# Substitutions in a minibinder against a Saprospiraceae 2TM domain-containing protein

The binder covered a long, mostly helical surface of a 2TM domain-containing protein from a Saprospiraceae bacterium. One part of this surface was largely hydrophobic, while the other mixed nonpolar side chains with lysines and arginines. Structures and effects on binding all came from computational prediction, and none was measured.

Target sequence: MNDSDKRFKERWDSIRNGGRIRYALVHGAGFGFAVFVIINLWYLNDKSFSEVYLNQRAFEQMLTMVFAGILGYGTIKWWMNEKIYRKIENNENKKP

Starting binder, 63 residues: FKLSPEERRATAEAARDIYNYLIDALNSDEPFGSPGQPTPDEAEGLIDILIALIIILVADAAN

The binder's second helix ran along target residues including F31, M65, Y73 and K77. Its first helix and the following loop lay against the stretch from W79 to K87. Each candidate made a single substitution in the best design so far and was compared with that design.

1. The first candidate changed D to E at position 29, a loop residue that only grazed the target's N91. Predicted binding was essentially unchanged, and the starting design was retained. The glutamate also just reached N91, suggesting that a slightly longer acid had little to gain here.

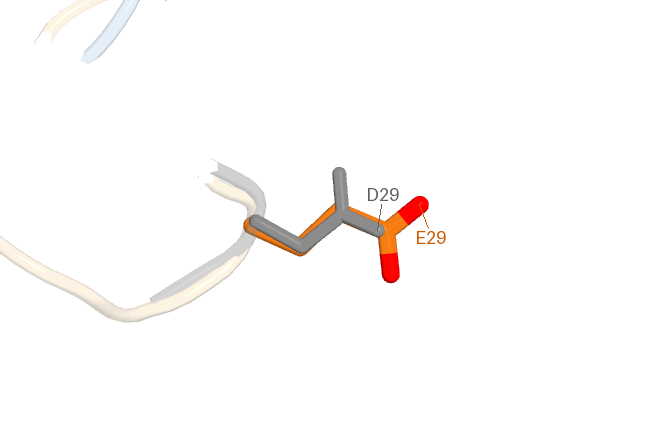
D to E at position 29, with the old side chain gray and the new one orange; target residues, blue in these close-ups, are too distant to appear here. Each close-up shows one of several predicted models, with close polar atoms joined by dashes; the text goes by what most predictions agree on, which may be fewer bonds.

2. In the second helix, A at position 43, which lightly touched the target's I84, became P. The substitution was predicted to destabilize the complex and was dropped. Proline came no closer to engaging I84, and although some contacts appeared elsewhere, the neighboring binder residue E44 lost its salt bridge and packing with the target's K77. Proline lacks a backbone amide hydrogen and may have disturbed the helix that positioned E44.

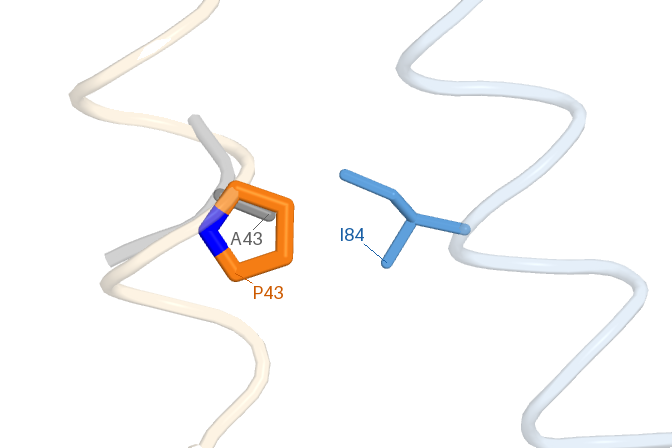
A to P at position 43, with the target's I84.

3. Next came E to S at position 30, a loop residue whose backbone hydrogen-bonded to the target's K87. Predicted binding held level, and E30 stayed. Serine kept the bond, as might be expected of a contact made by the main chain, and the binder's Q37 added another to K87 without evident benefit.

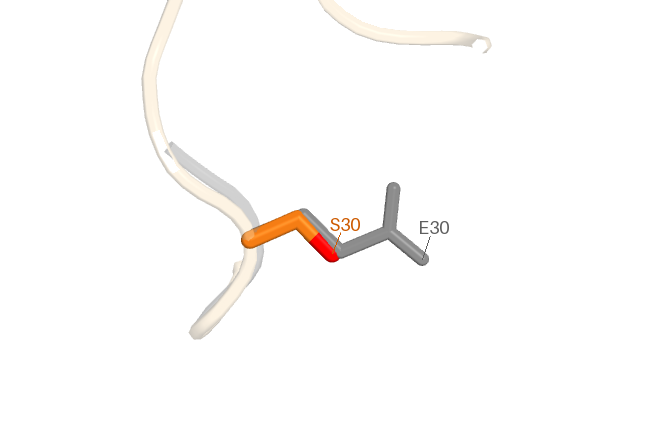
E to S at position 30, with no target residue near enough to draw.

4. The substitution A to W at position 25 altered a first-helix residue that also made a backbone hydrogen bond to the target's K87. Predicted binding was weaker, so alanine remained. Tryptophan preserved the bond and added packing against the target's I84 and K87, so the contacts do not explain the loss. The large ring may have been awkward to accommodate.

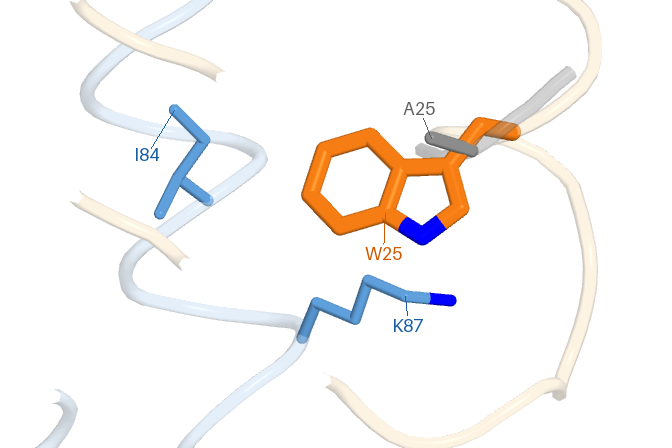
A to W at position 25, beside target residues I84 and K87.

5. This candidate replaced F with N at position 32, where the loop's aromatic ring rested against the target's I84, K87 and I88. The complex was predicted to be about as stable as before, and F32 was kept. Asparagine gave up the isoleucines but hydrogen-bonded to the target's D5 and K87, while the binder's D29 formed a salt bridge with the target's K94. Polar contacts plausibly made up for the lost hydrophobic ones.

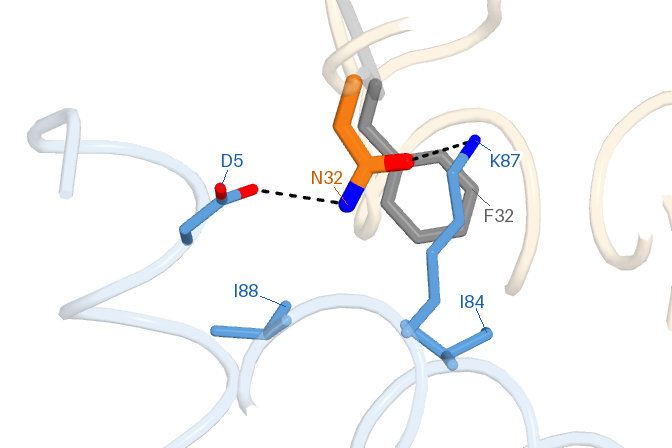
F to N at position 32, among target residues D5, I84, K87 and I88.

6. In the first helix, L at position 26 nestled against the target's M80, K83 and I84, and was changed to G. The substitution weakened predicted binding and was discarded. Glycine only skimmed K83 and K87, and the binder's distant F1 lost its backbone hydrogen bonds to the target's N40 and Q61. Removing the side chain probably uncovered a hydrophobic patch, and glycine's flexibility may also have loosened the helix.

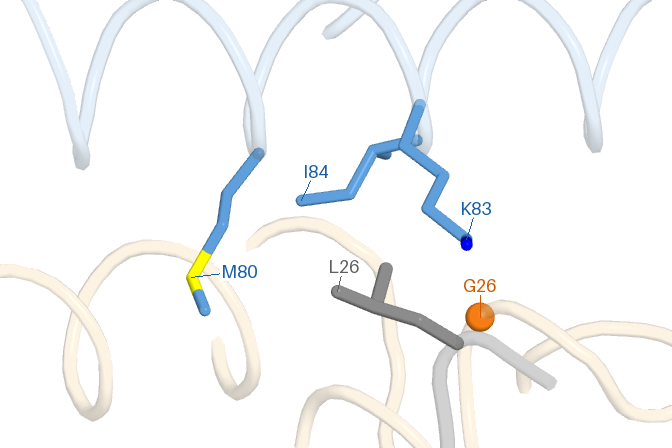
L to G at position 26, facing target residues M80, K83 and I84.

7. The substitution E to P at position 44 concerned a second-helix residue that formed salt bridges with the target's R11 and K77, hydrogen-bonded to N81 and lay against F8. A less stable complex was predicted, and glutamate stayed. Proline retained only the F8 contact. Losing an acid between basic residues was a likely cause, though helix distortion could have contributed.

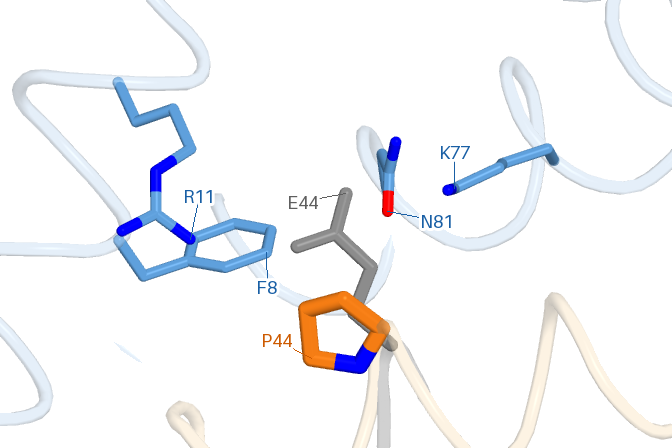
E to P at position 44, with target residues F8, R11, K77 and N81.

8. Position 43, with its slight contact to the target's I84, was changed again, this time from A to L. The substitution was predicted to stabilize the complex, and this candidate became the best design so far. Leucine packed against I84, and the binder's P40 also met that residue while leaving the target's S4 and I88. A larger hydrophobic side chain that favors helices probably filled space that alanine and proline had left open.

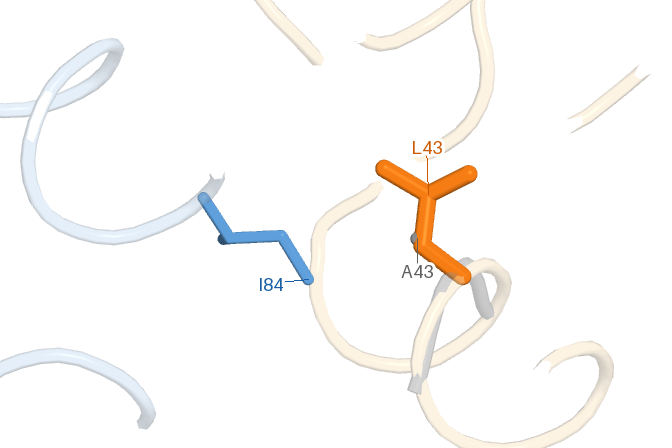
A to L at position 43, with the target's I84.

9. On the design carrying L43, P became E at position 31, a loop residue that brushed the target's N91. Predicted binding grew stronger, and E31 was carried forward. Glutamate made fuller contact with N91, and the binder's E44 gained a hydrogen bond to the target's N81. Longer reach or a freer loop may have helped. The charge might also suit this lysine-rich end of the target, although E31 formed no salt bridge.

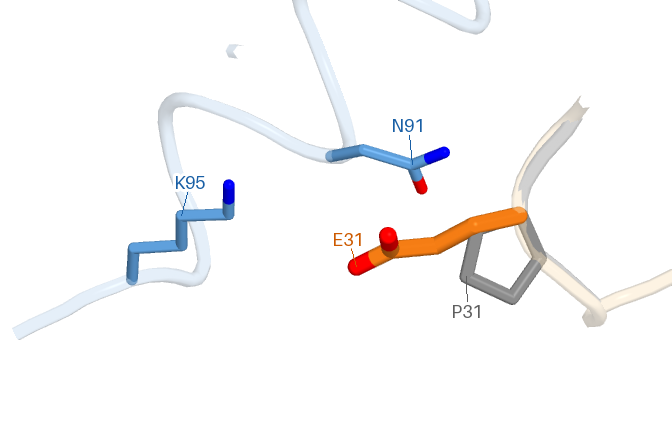
P to E at position 31, near target residues N91 and K95.

10. At the binder's C terminus, N was changed to L at position 63. In the best design so far, this asparagine hydrogen-bonded to the target's Q61. Predicted binding fell, and the substitution was rejected. Leucine lay against Q61 but could not hydrogen-bond through its side chain, suggesting that this polar spot preferred a polar partner.

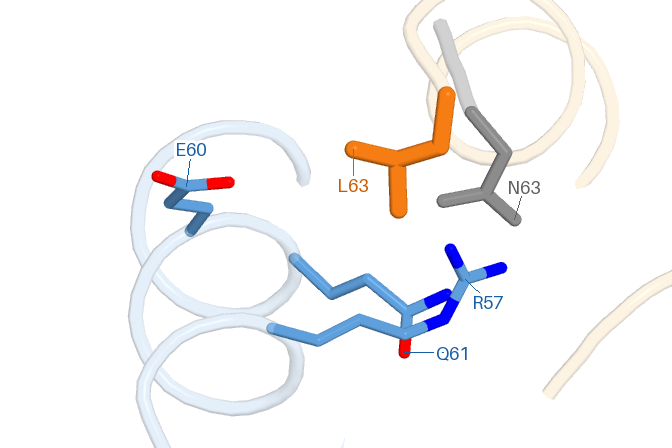
N to L at position 63, with target residues R57, E60 and Q61.

11. The next candidate changed D to Y at position 48 in the second helix. The aspartate made a salt bridge with the target's K77, hydrogen-bonded to Y73 and touched F31. Tyrosine was predicted to destabilize the complex and was not kept. It packed against F31 and K77 but made neither polar interaction, and the binder's E44 lost its hold on K77 and N81. The bulky, neutral ring apparently disrupted a shared polar network.

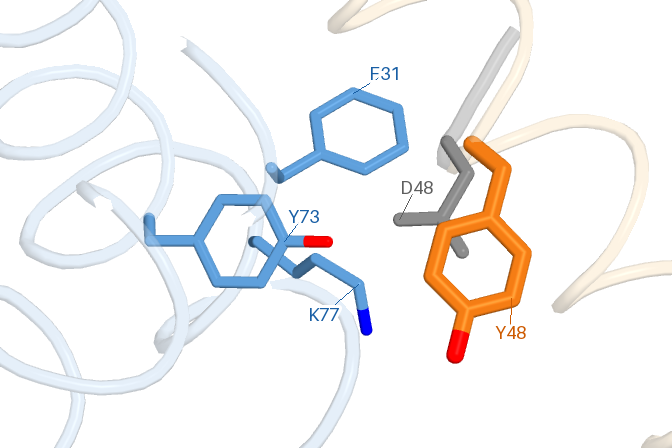
D to Y at position 48, with target residues F31, Y73 and K77.

12. At the N terminus, F became M at position 1. Phenylalanine had contacted the target's I39, Y43, Q61 and M65, with backbone hydrogen bonds to N40, R57 and Q61. Stronger binding was predicted, and M1 joined L43 and E31 in the best design so far. Methionine touched only I39, so its own contacts do not explain the gain. Elsewhere, the binder's I55 took over from I56 against the target's V35, and its V58 reached the target's A68. Perhaps the flexible side chain let the second helix settle more favorably.

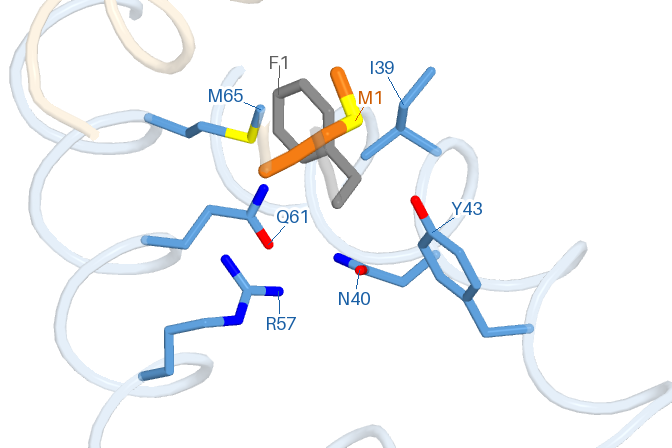
F to M at position 1, with target residues I39, N40, Y43, R57, Q61 and M65.

13. The substitution I to D at position 54 affected a second-helix residue in marginal contact with the target's I76. Predicted binding hardly moved, and isoleucine was retained. Aspartate was equally peripheral, which probably explains why so different a side chain was tolerated.

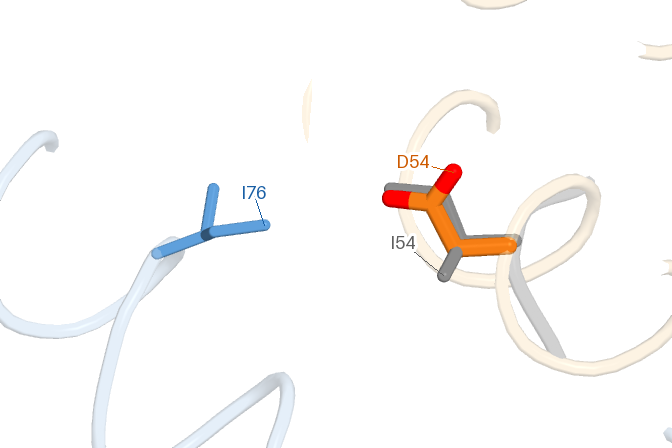
I to D at position 54, near the target's I76.

14. Position 30, bonded through its backbone to the target's K87, was now changed from E to R. The charge reversal had no appreciable predicted effect and was not adopted. The bond persisted, as it had with serine, supporting the view that the main chain mattered more than the side chain here.

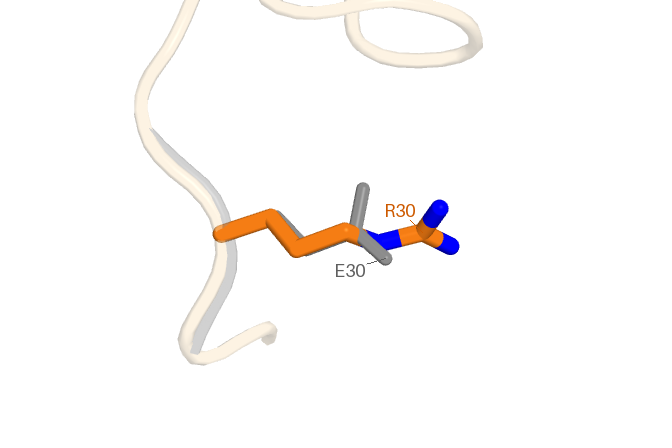
E to R at position 30, with no target residue within drawing range.

15. This candidate changed L to F at position 26, against the target's M80, K83 and I84. Predicted stability was comparable, so leucine stayed. Phenylalanine covered the same residues. Taken with the glycine result, this suggested a need for hydrophobic bulk with some freedom in shape.

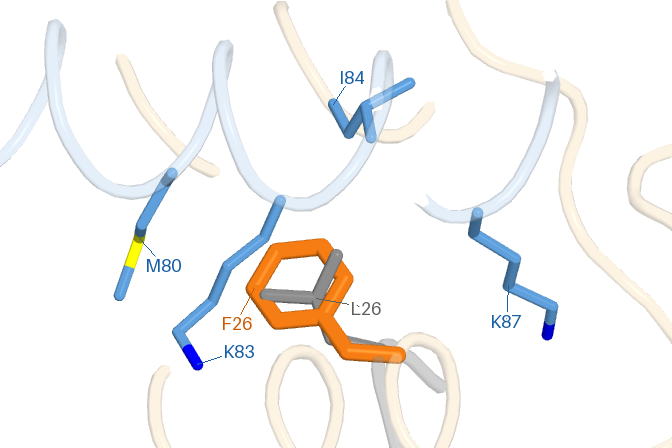
L to F at position 26, with target residues M80, K83, I84 and K87.

16. In the first helix, Y at position 19, which leaned on the target's M80, became F. Predicted binding was much the same, and tyrosine remained. The ring still met M80, so the hydroxyl appeared to contribute little.

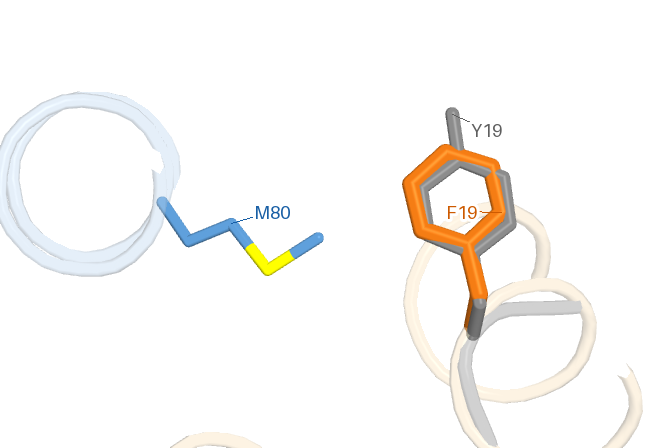
Y to F at position 19, beside the target's M80.

The best design overall was candidate 12, combining F to M at position 1, P to E at position 31 and A to L at position 43. Its predicted binding was far stronger than that of the starting design, and its interface was modelled with confidence.

Final binder: MKLSPEERRATAEAARDIYNYLIDALNSDEEFGSPGQPTPDELEGLIDILIALIIILVADAAN

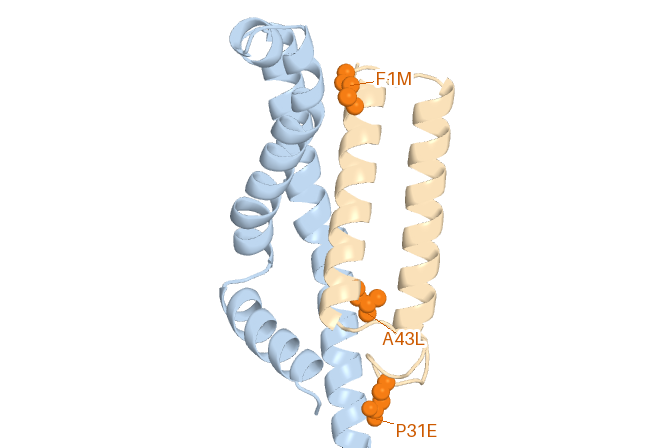
The final complex, with the target pale blue, the binder pale orange and the substituted side chains as orange spheres.

For this target, the predictions favored hydrophobic cover over M80 and I84, with leucine at binder position 43 and leucine or phenylalanine at 26. They also favored acids at binder positions 44 and 48, facing the target's R11, Y73, K77 and N81. The binder's I47, I51 and I55 supplied much of the remaining nonpolar contact, although they were never varied. At the edges, methionine was preferred at position 1, glutamate at 31 and asparagine at 63. Positions 19, 29, 30, 32 and 54 tolerated the substitutions tried, and the target's K87 was held largely through the binder's backbone. The predictions argued against proline at 43 or 44, glycine at 26, tryptophan at 25, and trading the polar interactions at 48 or 63 for packing alone.